User: The target is acylphosphatase from a Vulcanimicrobiota bacterium.

Target sequence: MRERRNVRIRGGVQGVFFRATVRRIASRYDVHGFVRNVGTDVVEIEAEGAAEVVNAFIADVLAHPPPGARIDDLRSEAVAVLRETGFCVKADLRMRAGE

Starting nanobody, numbered sequentially along the chain: QVQLVESGGGSVQAGGSLRLSCAASGNVGRIIIAGWFRQAPGKEREGVAALVISNGKAYYADSVKGRFTVSLDNAKNTVYLQMNSLKPEDTALYYCAALVDLGTPDNPIPTDELYWGQGTQVTVSA

Co-folded model of the target and the binder:
Amino acid sequence: MRERRNVRIRGGVQGVFFRATVRRIASRYDVHGFVRNVGTDVVEIEAEGAAEVVNAFIADVLAHPPPGARIDDLRSEAVAVLRETGFCVKADLRMRAGE
Amino acid sequence: QVQLVESGGGSVQAGGSLRLSCAASGNVGRIIIAGWFRQAPGKEREGVAALVISNGKAYYADSVKGRFTVSLDNAKNTVYLQMNSLKPEDTALYYCAALVDLGTPDNPIPTDELYWGQGTQVTVSA
């Protein structure tokens, strides 16, 4: 059963190689999607694959934050499957004020 | 909602062992991933271990692999962290955390959220 999850990790997660770490972890799983910075304190991950594999990937990320990273919270939601291939680092997304 | 209460912290000499407990209550059937984090003085909170509830698979930080074991007692809704061969570098406030599925039949887009316990202190003296 294929699903896609949008995961937002907030904290001291930028400027600490968090995106590179997530990309490296993703290479061990059959997950597809992306990781990027959002605003000043969020790393956004979209991960698509079997639900069990996506859960394992998230657990691995939680157990292995890069040195200097601080995870303050994590929120995720199911989103539409895109049948994307590969896992990449995307350009930063700046948040508008009040959004 | 899920409530997490840690216990089992204390002081021990290097080479010793401690077992931390994290008792979960509330909507415990909604927990997807349980984990342990720690924060040493002057450092940021870091991941220690995580356990996927549905299949019991565990993941460990490199600094604790082979020394720490995370486990689950389903009957007690309790997650344990067995810490062996403790080192002064393991001194920290240890937090239990749980990723909880907040989705309901009335919410068609399931949402998950990370919940934290209050922490239990572990002190390892040389």

All structures and binding effects here are computed predictions, not measurements.

In the binder's CDR3, T111 rests against target R75, while D112 forms a salt bridge with target R5 and hydrogen bonds with target S76. Say whether T111Y+D112T raises predicted binding.

Reply: It does, and this design becomes the baseline. T112 keeps the backbone and side-chain bonds to S76 but gives up the salt bridge, and Y111 only grazes target R75, S76 and E77. Threonine and tyrosine both suit extended strands, which may help CDR3 pair with the target's strand, though neither substitution can be credited alone.

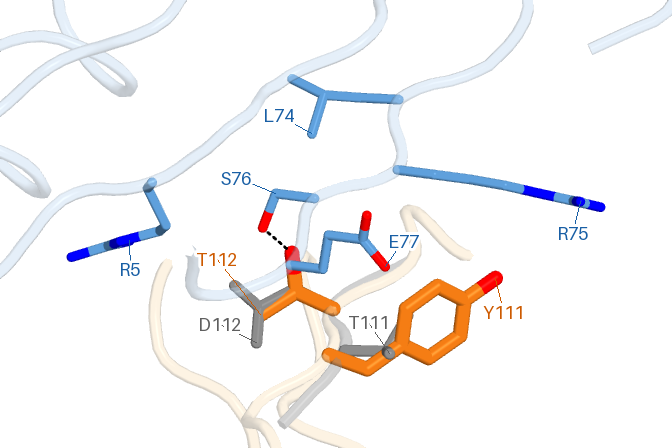
T111Y+D112T beside target R5, R75, S76 and E77, with old side chains gray, new ones orange and target residues blue. Throughout, dashed lines are the polar contacts of just the one model drawn; the text follows the consensus of the predictions, so the two can differ.

User: Binder Y111 grazes that strand, and T112 bonds to target S76. Is binding lost with Y111T+T112E?

Reply: Yes, predicted binding declines, so the baseline stays. E112 retains both bonds to S76, and T111 brushes target S76 and E77 but no longer R75. Such similar contacts do little to explain the decline.

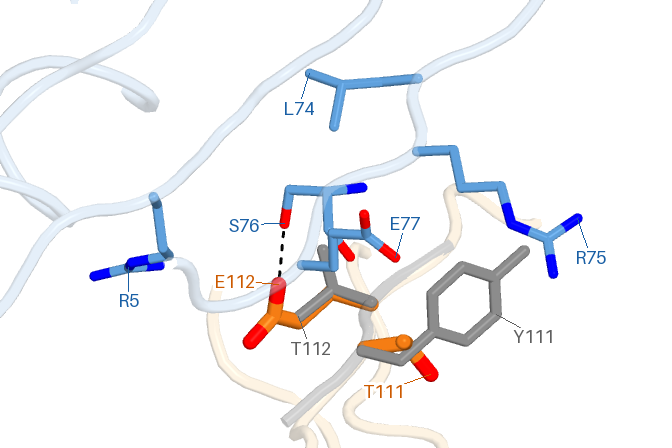
Y111T+T112E near target R5, R75, S76 and E77.

User: In CDR2, Y59 lies against target A56, A59 and D60. Is Y59W likely to be harmful to binding?

Reply: No, it is predicted to be beneficial, and W59 joins the baseline. It keeps those contacts, reaches target H64 and hydrogen bonds to target Y29. The larger indole probably covers more of this helical surface while offering its NH as a donor.

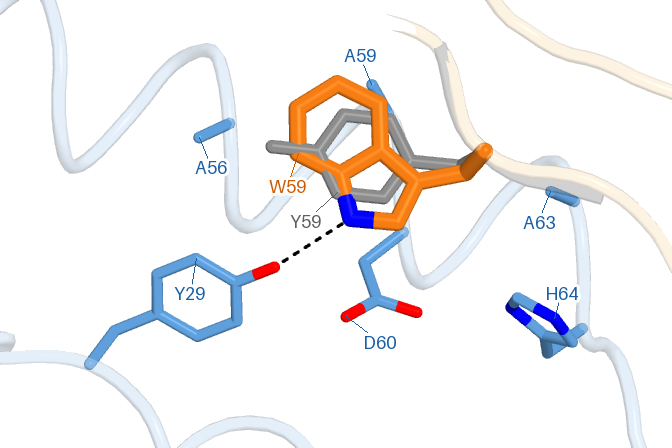
Y59W among target Y29, A56, A59, D60 and H64.

User: T104 in CDR3 has no lasting contact with the target. Say whether T104S raises binding.

Reply: It doesn't; predicted binding is flat, and the baseline keeps T104. Serine makes no lasting contact either, so the missing methyl group probably matters little.

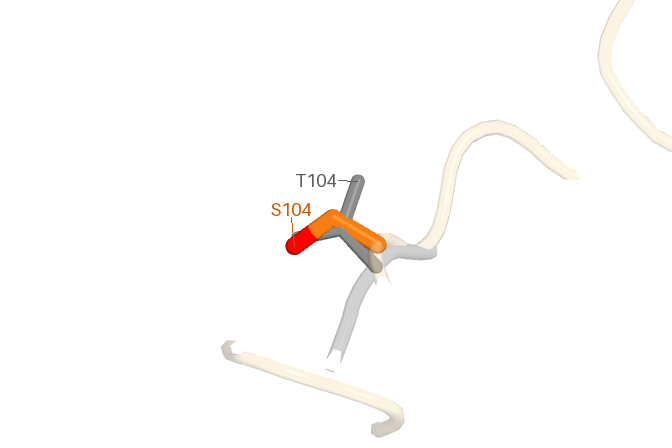
T104S, with no target residue near enough to show.

User: Binder V52 touches target N55, and L114 meets target L74 through both packing and a backbone hydrogen bond. Is binding lost with V52S+L114F?

Reply: Yes, predicted binding falls sharply, and the baseline stands. The complex cannot be modelled reliably, so the new contacts are unknown. Serine may give up useful packing, or the rigid phenyl ring may crowd the paired strands.

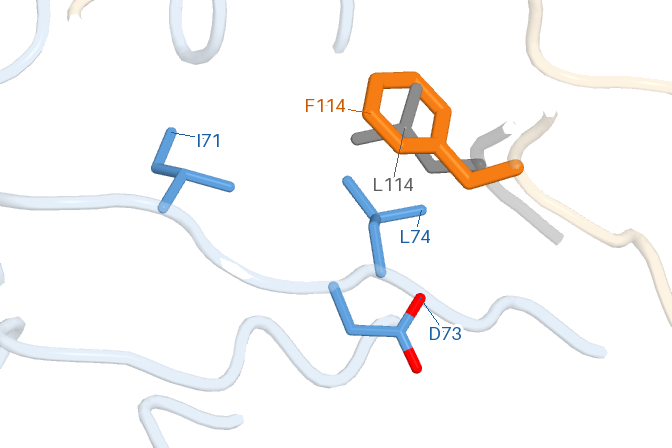
L114F beside target I71, D73 and L74.

User: Binder P110 sits against target A78 and pairs with its backbone, while T112 bonds to target S76. Is P110R+T112L likely to be harmful?

Reply: Yes, it is predicted to be very harmful, and neither substitution is kept. No dependable binding geometry emerges. Replacing proline may loosen CDR3, and leucine may fit poorly beside S76, but their effects cannot be separated.

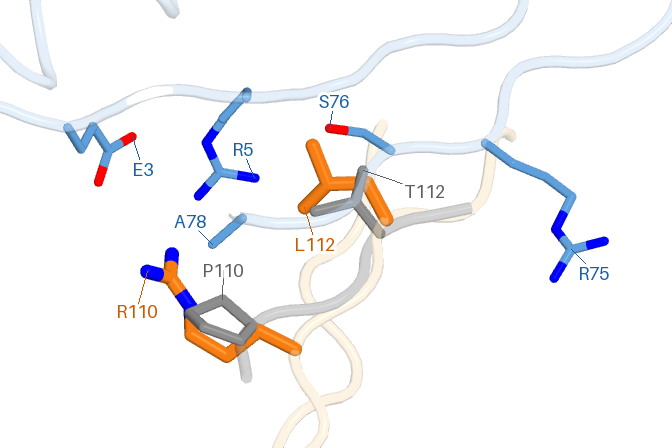
P110R+T112L near target E3, R5, S76 and A78.

User: Binder G103 makes no persistent target contact, whereas T112 holds target S76 by backbone and side chain. Say whether G103S+T112G raises binding.

Reply: It doesn't; computed binding is about level, so the baseline is unchanged. S103 gains no steady partner, and G112 keeps only the backbone bond to S76. This suggests that the threonine's side-chain bond is dispensable, at least in this combination.

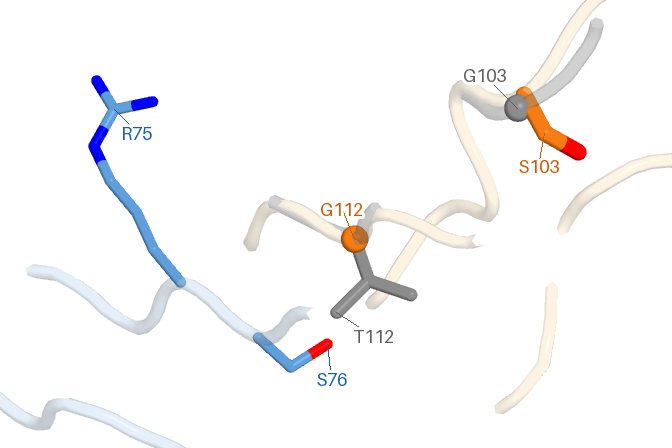
G103S+T112G, shown with target R75 and S76.

User: Binder L99 presses against target L74, Y111 skims target R75 to E77, and E113 lightly touches target L74 and R75. Is binding lost with L99K+Y111P+E113D?

Reply: Yes, predicted binding drops steeply, and the design is set aside. Its placement on the target is uncertain. Lysine puts a charge at a hydrophobic contact, proline can disrupt a strand, and aspartate shortens the acid's reach, so any of them could contribute.

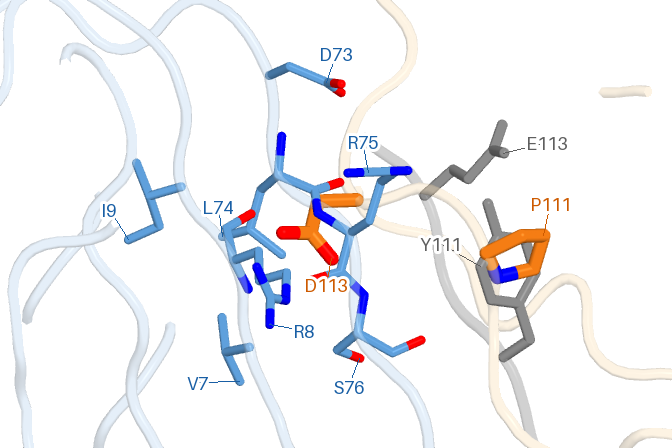
Y111P+E113D overlaid on the baseline's pose, near target D73, L74, R75 and S76.

User: A50 in CDR2 nestles against target A59. Is A50S likely to be harmful?

Reply: Yes, the predicted harm is large, so A50 stays. S50 still touches A59 and adds a hydrogen bond to its backbone, while binder I32 loses its packing against target N55. Burying a hydroxyl in a snug, nonpolar spot may cost more than the new bond repays.

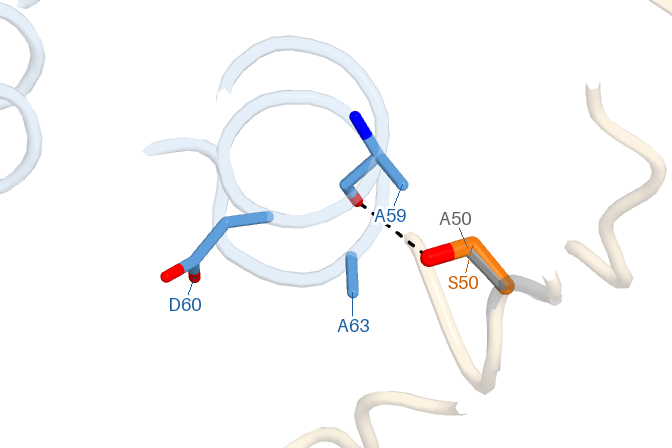
A50S facing target A59, D60 and A63.

User: Binder G56 and T104 have no steady target partners, and I109 just brushes target A78. Say whether G56L+T104S+I109K raises binding.

Reply: It does in the predictions, and all three enter the baseline. L56 and S104 still lack steady partners, K109 only brushes A78, and binder I32 loses its packing on target N55. These contacts don't explain the gain. T104S was neutral alone, which hints at the other substitutions or the combination. The same I32 contact is lost with A50S, so it probably doesn't account for that design's drop.

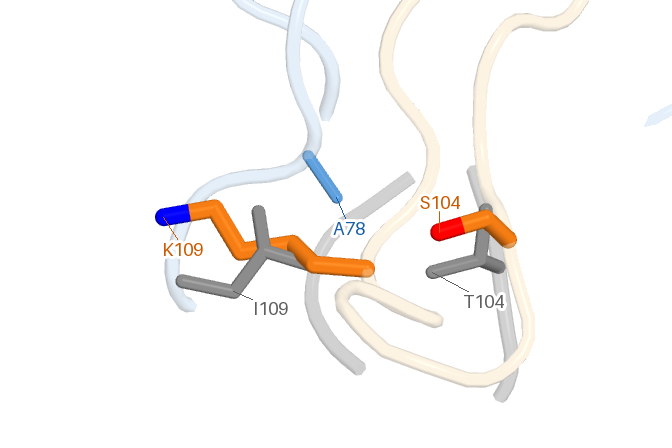
T104S+I109K, shown with target A78.

User: Binder Y111 skims target R75 to E77, and L114 lies against target L74. Is binding lost with Y111F+L114M?

Reply: No, predicted binding is preserved, though neither substitution is carried forward. F111 settles against target E77, while M114 keeps the packing and backbone bond with L74 and also reaches target L62. Flexible methionine seems able to stand in for leucine, but the added contacts bring no clear benefit.

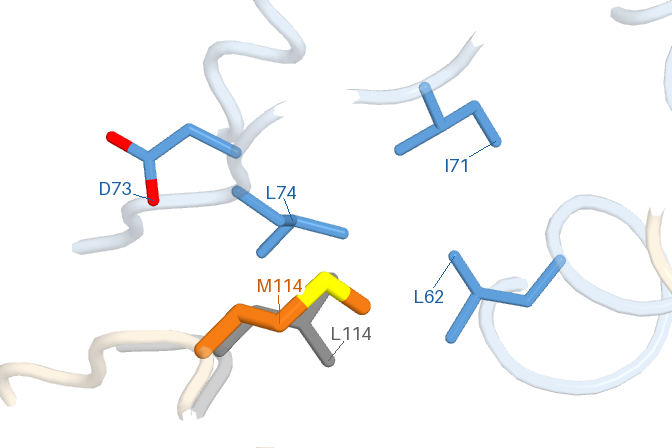
L114M among target L62, I71, D73 and L74.

User: Binder I32 grazes target N55, W59 contacts target Y29, H64 and the helix, and E113 forms a salt bridge with target R75. Is I32M+W59F+E113Q likely to be harmful?

Reply: Yes, it is expected to be very harmful, and the baseline holds. F59 keeps the helix contacts but loses Y29 and H64, and Q113 touches R75 without the salt bridge. M32 grazes target R5 and N55, and binder Y111 gains a hydrogen bond to R75. The smaller ring and the missing charge are both plausible causes.

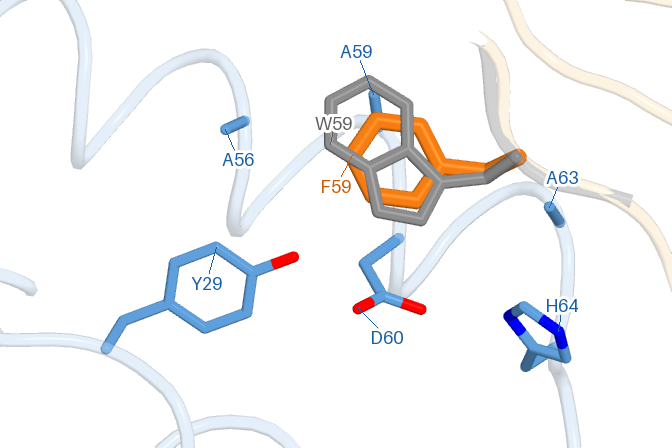
W59F beside target Y29, A56, A59, D60 and H64.

User: Binder W59 bonds to target Y29 and covers target A56, A59, D60 and H64. Say whether W59Y alone raises binding.

Reply: It doesn't; it lowers predicted binding greatly, so W59 remains. Tyrosine keeps A56, A59 and D60 but loses Y29 and H64, just as phenylalanine does. Binder R45 also loses its hydrogen bond to the backbone of target I71. This reversal supports the idea that the site favors the indole's reach and donor position over a smaller aromatic ring.

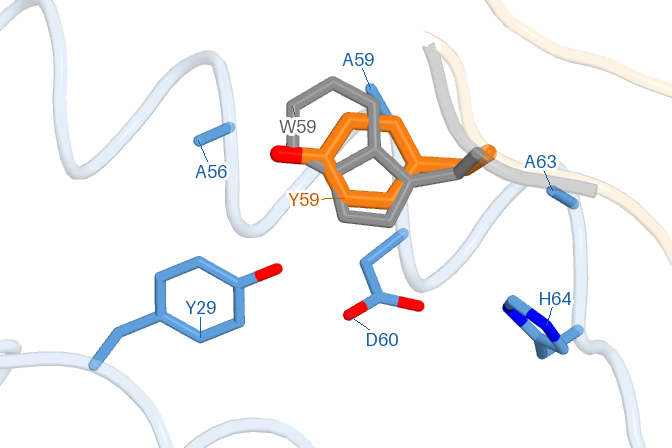
W59Y among target Y29, A56, A59, D60 and H64.

User: The binder's own N55 lightly touches target E52, and its L99 rests on target L74. Is binding lost with N55V+L99S?

Reply: Yes, computed binding declines severely, and both substitutions are dropped. There is no trustworthy model of the new contacts. Small, polar serine probably cannot cover L74 as leucine does, although N55V may share the responsibility.

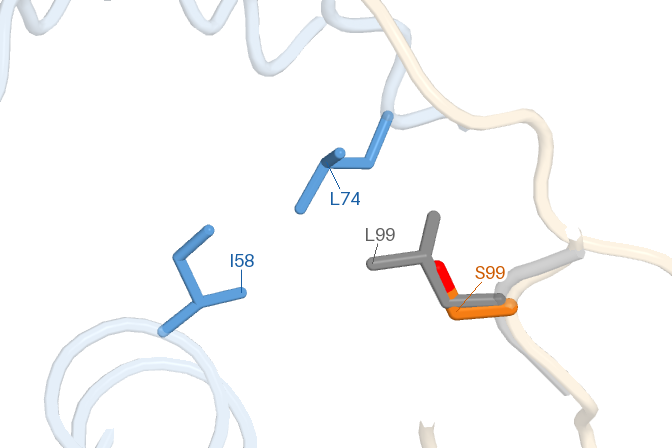
L99S superimposed on the baseline's pose, with target I58 and L74.

User: I32 in CDR1 makes only glancing contact with target N55. Is I32V likely to be harmful?

Reply: No, it is predicted to be neutral, and the baseline keeps I32. Valine touches N55 just as lightly. Shortening a branched side chain by one carbon probably costs little where the contact is already marginal.

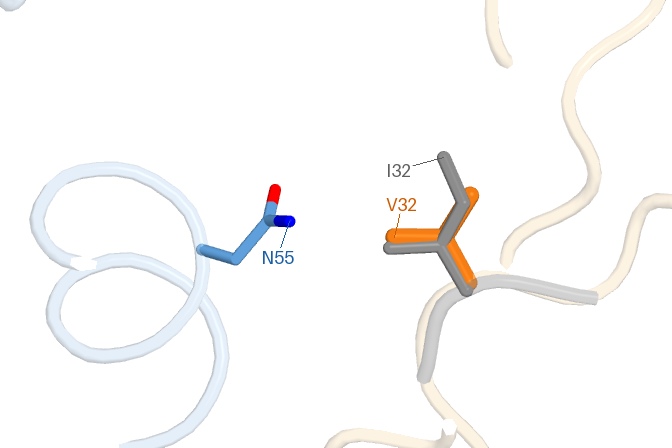
I32V next to target N55.

User: Binder S54 has no stable target contact, L99 leans on target L74, and T112 bonds to target S76. Say whether S54N+L99A+T112G raises binding.

Reply: It doesn't; predicted binding is far lower, and the baseline stays. The bound arrangement is unresolved. Since T112G was tolerated alongside G103S, lost hydrophobic bulk at position 99 is a reasonable suspect. That fits the designs containing L99K and L99S, though none of them isolates this position.

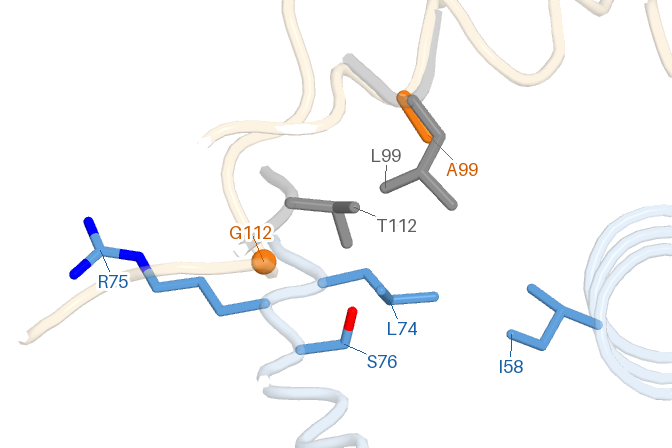
L99A+T112G laid over the baseline's pose, near target I58, L74, R75 and S76.

User: Binder L114 packs against target L74 and pairs with its backbone. Is binding lost with L114Y?

Reply: Yes, the predicted loss is large, so L114 is retained. The new contacts cannot be assigned with confidence. A broad, rigid ring may not fit between the target's strand and helix, which agrees with the poor design containing L114F and the tolerated one containing L114M.

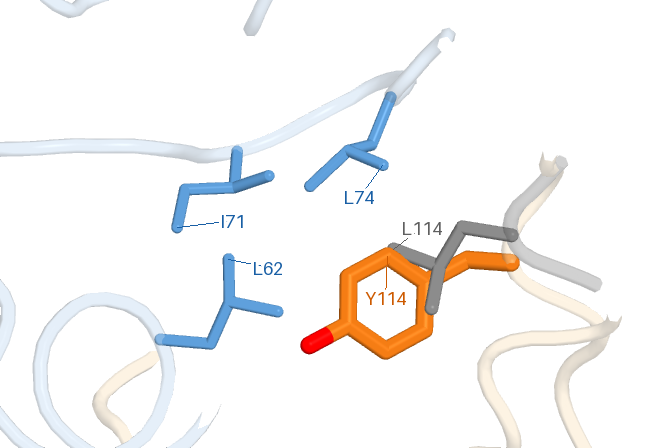
L114Y near target L62, I71 and L74.

User: Binder T112 makes backbone and side-chain hydrogen bonds with target S76. Is T112V likely to be harmful?

Reply: Yes, it is predicted to be strongly harmful, and T112 stays. No reliable complex emerges. Valine swaps threonine's hydroxyl for a methyl, yet glycine also lacks the hydroxyl and was tolerated with G103S. The trouble may therefore be a nonpolar group placed against polar S76, which would also fit the design containing T112L.

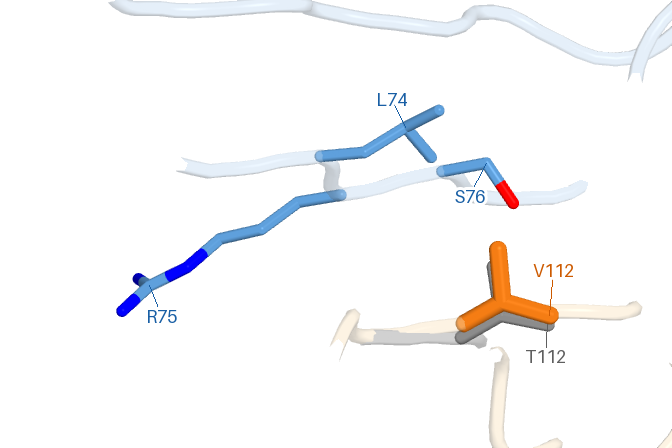
T112V overlaid on the baseline's pose, beside target L74, R75 and S76.

User: I33 in CDR1 sits against target I58 and A59, and binder L114 against target L74. Say whether I33M+L114Q raises binding.

Reply: It doesn't; it lowers expected binding sharply, leaving the baseline in place. How this design would sit on the target is unclear. Glutamine brings a polar amide to a hydrophobic contact, and methionine may match the helix less well than isoleucine, so either could be responsible.

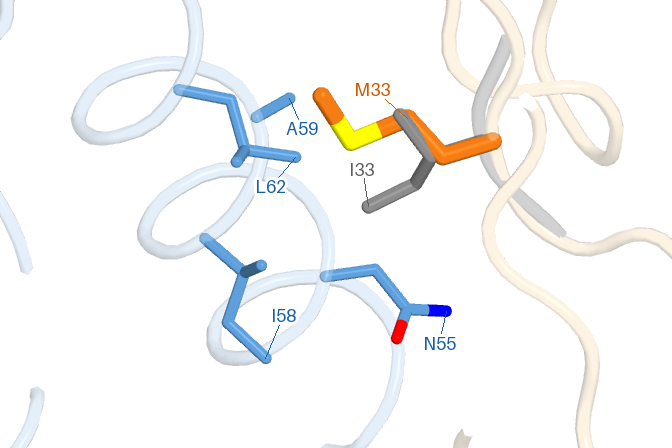
I33M superimposed on the baseline's pose, with target N55, I58, A59 and L62.

User: Which design is best overall?

Reply: It is the one carrying G56L+Y59W+T104S+I109K+T111Y+D112T. It is predicted to bind far better than the starting nanobody, and its interface is modelled with confidence.

Final sequence: QVQLVESGGGSVQAGGSLRLSCAASGNVGRIIIAGWFRQAPGKEREGVAALVISNLKAWYADSVKGRFTVSLDNAKNTVYLQMNSLKPEDTALYYCAALVDLGSPDNPKPYTELYWGQGTQVTVSA

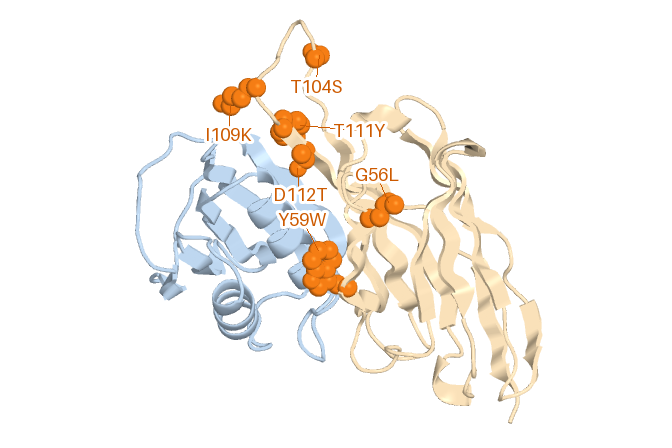
The whole final complex, with the target pale blue, the binder pale orange and side chains that differ from the start as orange spheres.

User: What does this target want from a binder?

Reply: The predictions favor a CDR3 that pairs with the target's strand, with the backbones of binder P110, T112 and L114 bonding to target A78, S76 and L74, respectively. Threonine suits position 112, where glycine can be tolerated but valine, and possibly leucine, should be avoided. Position 114 appears to need a nonaromatic hydrophobic side chain, leucine or methionine. Binder L99 is worth keeping against target L74, although that evidence comes only from combined substitutions.

On the target's helical surface, the clearest preferences are tryptophan at binder position 59, reaching target Y29 and H64, and small, nonpolar alanine at position 50, facing target A59. Binder I33, F37 and V52 add hydrophobic packing, while binder E44, R45 and E113 form salt bridges with target R70, D72 and R75, though their individual importance is untested.

Positions with little contact, such as binder 32 and 104, accept conservative changes. At the close contacts, the predictions favor preserving shape and polarity, avoiding a smaller ring at 59, an aromatic ring at 114, or a hydroxyl at 50 even when it adds a hydrogen bond.